The starting design is a nanobody against the Thoeris anti-defense 2-like domain-containing protein from Lactobacillaceae, possibly a single domain of it. It meets the target with all three CDR loops and part of its framework. All structures and outcomes here are computed rather than measured.

Target sequence: MNFGKAIEALKQGYKVARKGWNGKNQYIQYIPSKILNKQLKHDEKYTFSDVLAIKTSNDVIQVGWLATQTDMLAQDWEILPAMAIN

Starting nanobody: EVQLVESGGGLVQPGGSLRLSCAASGFTFNKYLHSWVRQAPGKGLEWVSYIHEAIGHINYADSVKGRFTISRDNSKNTLYLQMNSLRAEDTASYYCARENSGSKKPNVWGQGTLVTVSS

Backbone model:
């Protein structure tokens, strides 16, 4: 699917990856600000926005994934079912 | 109450075909990811295929690509899996499943239908 459909899937809460990532066990996820803000102390001056994050091949969640032009123009996006990730 | 009911399993010879059905009730079908998942005897669960109608996307596991086809009949609220060129390795209980967005695993499962591929 194209990147537009991948963004739609992300906003619905599904994880997405490119087929061309050759099973690097990487995926993108959407993290609503509400989830991140639960970790803040109640007197904190700043809050998180909604973010995209990448789960890397080294099993690290990196908040703030930036799509390249190649990613935005790619048509090999797919949804990762929960059964395929676990 | 949300229900999924599979049917169409049976005994088939290698190279044969079967069509599985999954009747859905109690929910709006088009806003969820629907999957076929299988479990071979003595093995873990293996994802087979998914469809998300609202997004308009279908995908398959590499082990079944070109042999299996997922489809849906909107008027019947039913999901199908057409299985062609069946192999002994396809012997499993086949489950229809629904995955809510953001879930770590499917939320609703059918009871399963047994497919046996044996000469």

Numbering is sequential along each chain, with no antibody scheme. Binder L33 in CDR1 and Y50 in CDR2 rest on target I79 and P81, and L33 also reaches target Y14. CDR3 runs past target residues 12 to 14, while framework V37, L45 and W109 gather around target M83. Each round mutates the parent sequence, the best binder so far, and is compared with it.

Round 1 is E99->Q in CDR3. The glutamate lies against target P81 and A82, hydrogen bonds to the A82 backbone, and bonds through its own backbone to target Y14. The modelled interface is essentially unchanged, and the parent stays. Glutamine keeps only the Y14 bond, so the other contacts seem dispensable here.

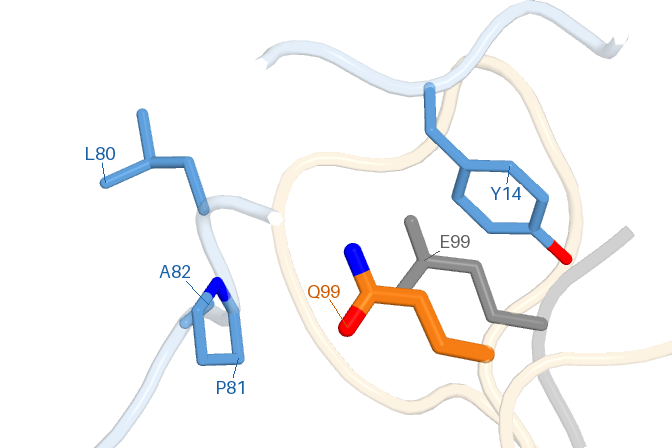
E99->Q beside target Y14, P81 and A82, with the old side chain gray, the new one orange and target residues blue. Here and below, any dashes link polar atoms that lie close in one sampled model; the text goes by what most predictions agree on, which may be fewer bonds.

Round 2 tries H52->Y in CDR2, where histidine hydrogen bonds to target Q12 and leans on Y14. The mutation is computed to be favorable and enters the parent sequence. Tyrosine gives up the hydrogen bond but spans target Y14 and I79, while binder I55 shifts from target A9 and Q12 to K5. The larger ring probably covers this hydrophobic patch better.

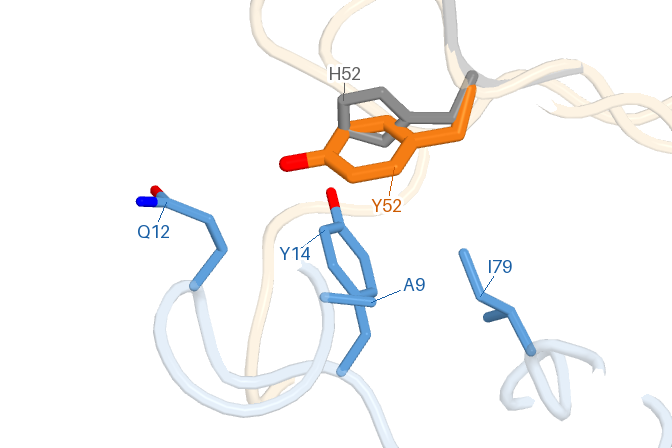
H52->Y with target A9, Q12, Y14 and I79.

In round 3, K104->D reverses the charge of a CDR3 residue that only grazes target A82. The effect is computed to be neutral, and lysine is kept. Aspartate forms a salt bridge with target K15, but such a pair may gain little over its interactions with water.

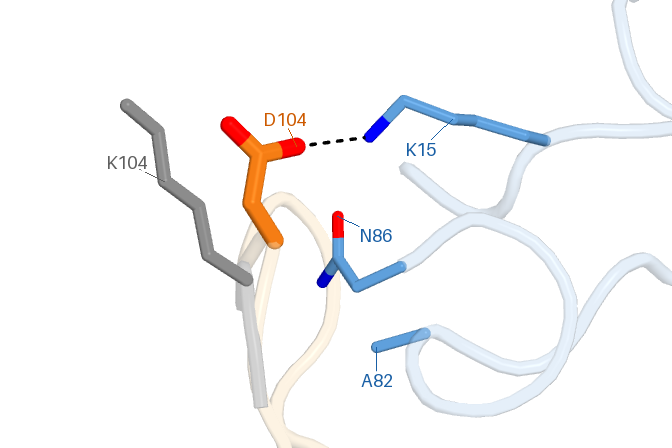
K104->D with target K15, A82 and N86.

Round 4 revisits E99->Q, now alongside Y52, with the glutamate still touching target Y14, P81 and A82. The modelled interface holds level, so E99 remains. Again only the bond to Y14 survives, suggesting that the charge is not essential.

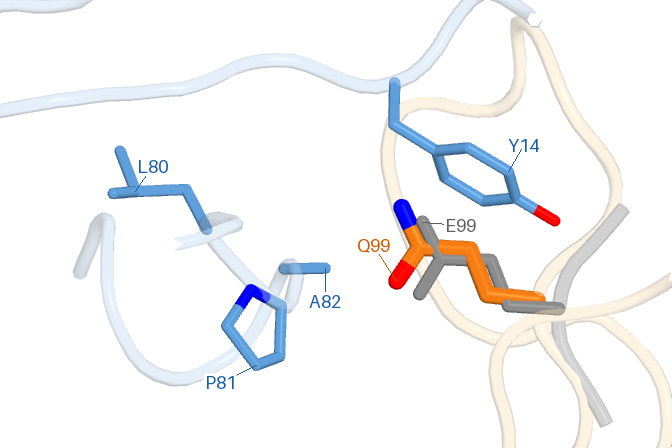
E99->Q with target Y14, L80, P81 and A82.

Round 5 makes G102->H, at a CDR3 glycine that shares a backbone hydrogen bond with target G13. The modelled interface barely changes, and the parent stands. Histidine finds no lasting partner and the bond disappears, so this part of the loop appears to carry little of the interface.

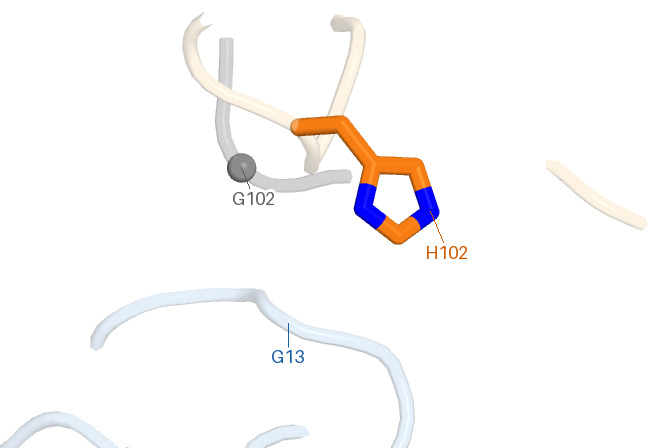
G102->H near target G13.

Round 6 tests Y52->N, replacing the ring that lies across target Y14 and I79. The modelled interface deteriorates, and tyrosine stays. The variant cannot be placed reliably, so its contacts are unknown. A short, polar amide is probably a poor cover for those two side chains.

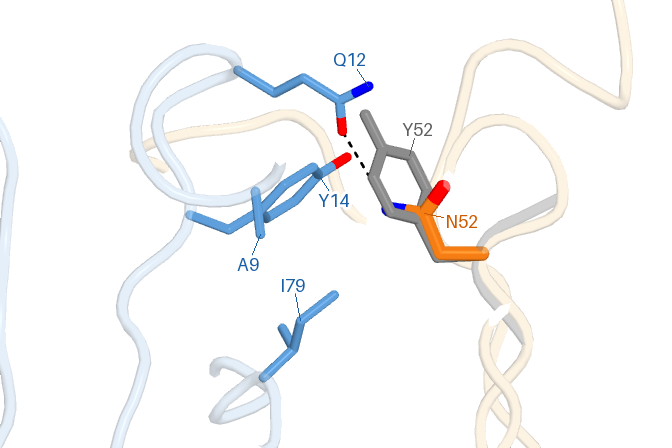
Y52->N with target A9, Q12, Y14 and I79.

Round 7 brings S101->M in CDR3. Serine hydrogen bonds to the backbone of target Q12 and touches G13 and Y14. The mutation is computed to be neutral and is not kept. Methionine lies against Q12 and Y14, perhaps making up in packing for the lost bond.

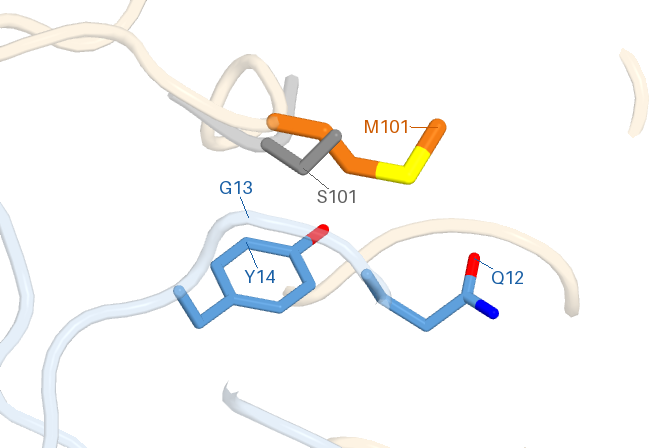
S101->M with target Q12, G13 and Y14.

Round 8 combines S35->G, Y52->N and I55->L. Binder S35 brushes target P81, Y52 covers target Y14 and I79, and I55 touches target K5 and bonds to it through its own backbone. The combination is computed to be unfavorable and is dropped. No dependable pose emerges. Y52->N was unfavorable alone and could explain this, leaving the other two mutations unjudged.

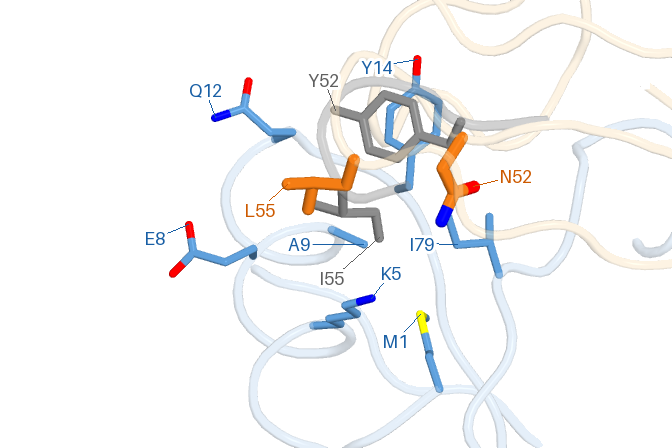
I55->L and Y52->N, laid onto the earlier design's pose, with target residues including K5, Y14 and I79.

Round 9 makes Y52->M, H57->W and E99->D together. Tyrosine sits on target Y14 and I79, the CDR2 histidine on target M1, and glutamate by target Y14, P81 and A82. The modelled interface deteriorates, so the parent is retained. The binder's placement becomes uncertain, and this round cannot single out a cause.

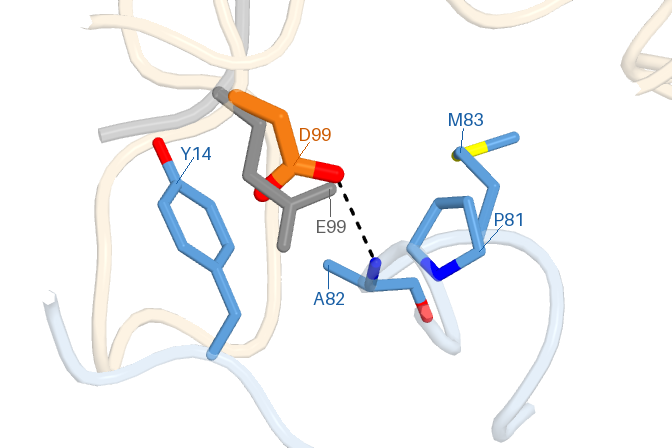
E99->D with target Y14, P81, A82 and M83.

Round 10 puts S101->D at the serine beside target Q12, G13 and Y14. The modelled interface neither improves nor deteriorates, and serine stays. Aspartate only skims those residues, while the backbone of binder G102 gains a hydrogen bond to target K15. The loop seems able to exchange one modest contact for another.

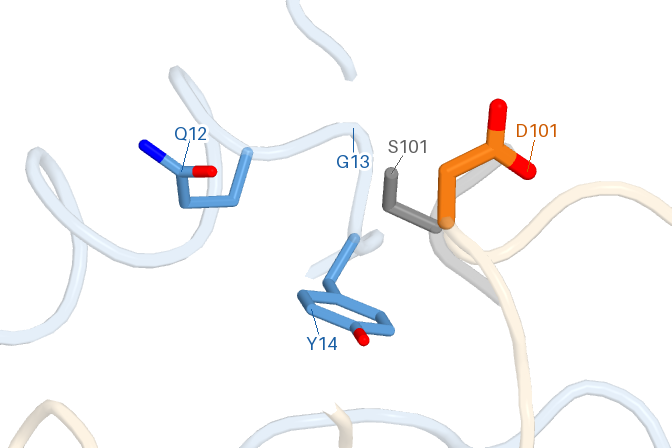
S101->D with target Q12, G13 and Y14.

Round 11 takes Y52->M alone, again replacing the ring over target Y14 and I79. It is computed to be about neutral, and the parent keeps tyrosine. Methionine covers both residues and reaches target Q12. Since it matches tyrosine, while histidine and asparagine fall short, hydrophobic bulk probably matters more than aromaticity. The setback in round 9 therefore likely involves H57->W, E99->D or the combination.

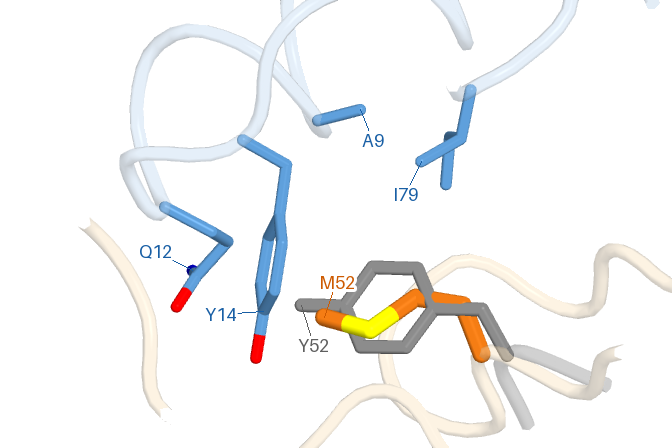
Y52->M with target A9, Q12, Y14 and I79.

Round 12 is P106->F, at a CDR3 proline resting on target M83. The modelled interface is much the same, so proline is retained. Phenylalanine also meets M83, but binder W109 loses its contact there; one ring may simply stand in for another.

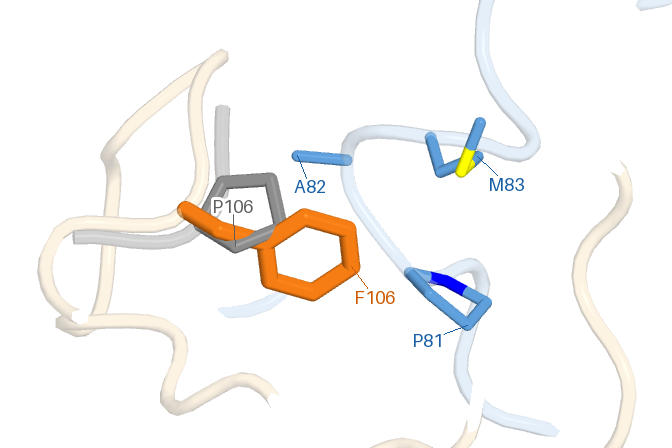
P106->F with target P81, A82 and M83.

Round 13 joins L33->G, I55->Y and P106->F. Leucine lies on target Y14, I79 and P81 and bonds to Y14 through its own backbone, isoleucine meets target K5, and proline meets target M83. The set is computed to be strongly unfavorable and is discarded. No trustworthy pose is found. Because P106->F was neutral alone, suspicion falls on the other two: glycine removes a central hydrophobic side chain, and tyrosine may crowd the helix bearing target K5. Neither is tested separately.

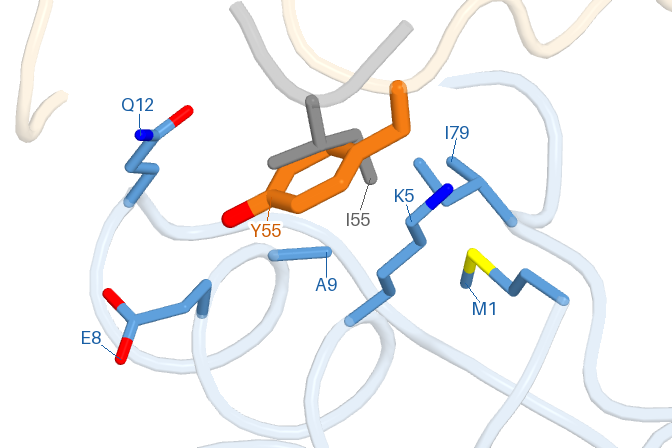
I55->Y with target residues including K5, E8, A9 and Q12.

Round 14 introduces H57->V, S101->P and N107->D. Histidine touches target M1, serine sits along target Q12 to Y14, and the CDR3 asparagine has no persistent partner. The modelled interface improves, and all three join the parent sequence. Valine contacts target M1 and K5, proline lies against target Q12, G13 and Y14, and aspartate stays out of contact. Compact packing or a stiffer CDR3 could be responsible, but no one mutation can take the credit.

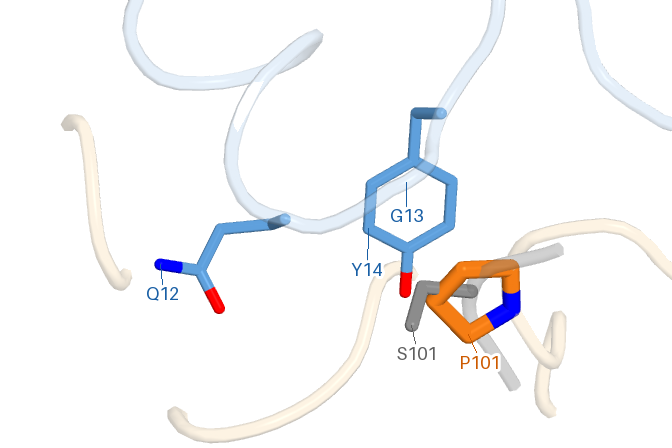
S101->P with target Q12, G13 and Y14.

Round 15 adds one methylene group with V57->I, where valine touches target M1 and K5. This is computed to be unfavorable, and valine remains. Isoleucine touches the same two residues, so the contacts do not explain the difference.

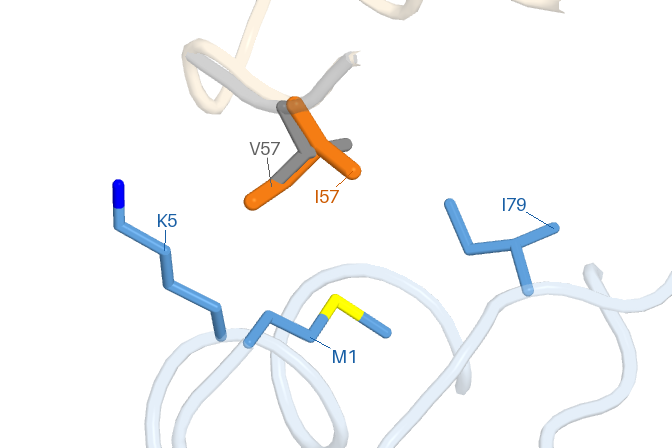
V57->I with target M1, K5 and I79.

Round 16 makes K105->Y in CDR3, where lysine scarcely reaches target A82. The modelled interface improves, and the mutation is adopted. Tyrosine and binder K104 both settle against N86, the target's last residue, and framework V37 and W47 gain contact with target M83, though binder G102 and W109 lose their contacts. The broad ring plausibly gives the target's tail a better surface to rest on.

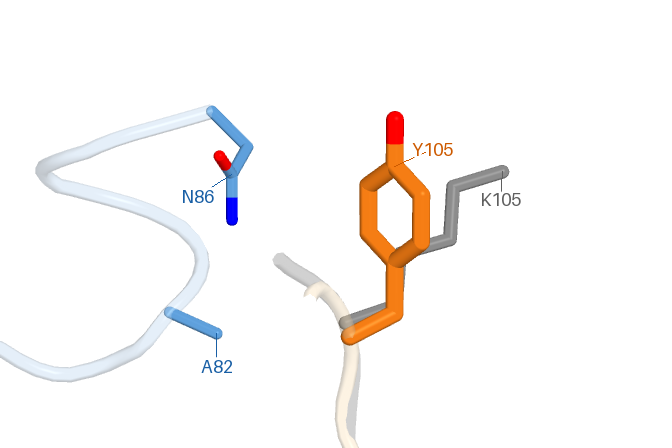
K105->Y with target A82 and N86.

This variant is the best overall, carrying H52->Y, H57->V, S101->P, K105->Y and N107->D. It is computed to be far more favorable than the start, although its predicted interface is only moderately confident and real binding is unknown.

Final nanobody: EVQLVESGGGLVQPGGSLRLSCAASGFTFNKYLHSWVRQAPGKGLEWVSYIYEAIGVINYADSVKGRFTISRDNSKNTLYLQMNSLRAEDTASYYCARENPGSKYPDVWGQGTLVTVSS

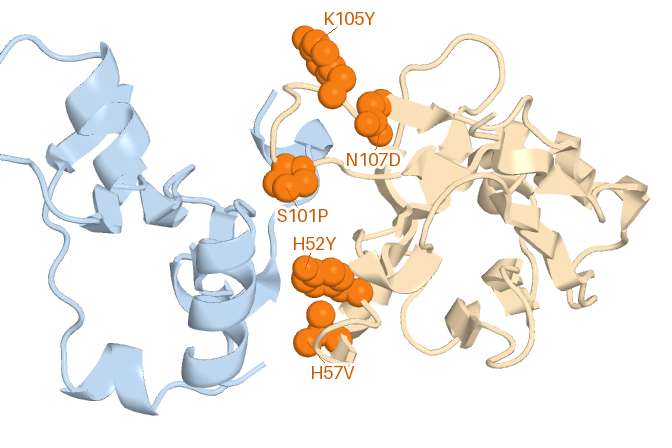
The whole final complex, with the target pale blue, the binder pale orange and side chains that differ from the start as orange spheres.

The predictions favor a binder that covers target Y14, I79 and P81 with hydrophobic side chains. Binder position 52 gives the clearest evidence, preferring tyrosine or methionine to histidine or asparagine. Binder L33 and Y50 complete this patch, and framework V37, L45 and W47 cradle target M83. Hydrogen bonds from binder Y50 to the target I79 backbone, and from binder N59 to target E78, appear in both the starting and final models, though neither is tested.

At the edges, the predictions favor tyrosine at binder 105 against target N86, and valine over isoleucine at 57 beside target M1. Proline at 101 belongs to a favorable combination, while single mutations at 99, 101, 102, 104 and 106 make little difference, even one that adds a salt bridge. The models argue against a short polar residue at 52 and, less directly, against stripping the side chain from 33 while enlarging 55.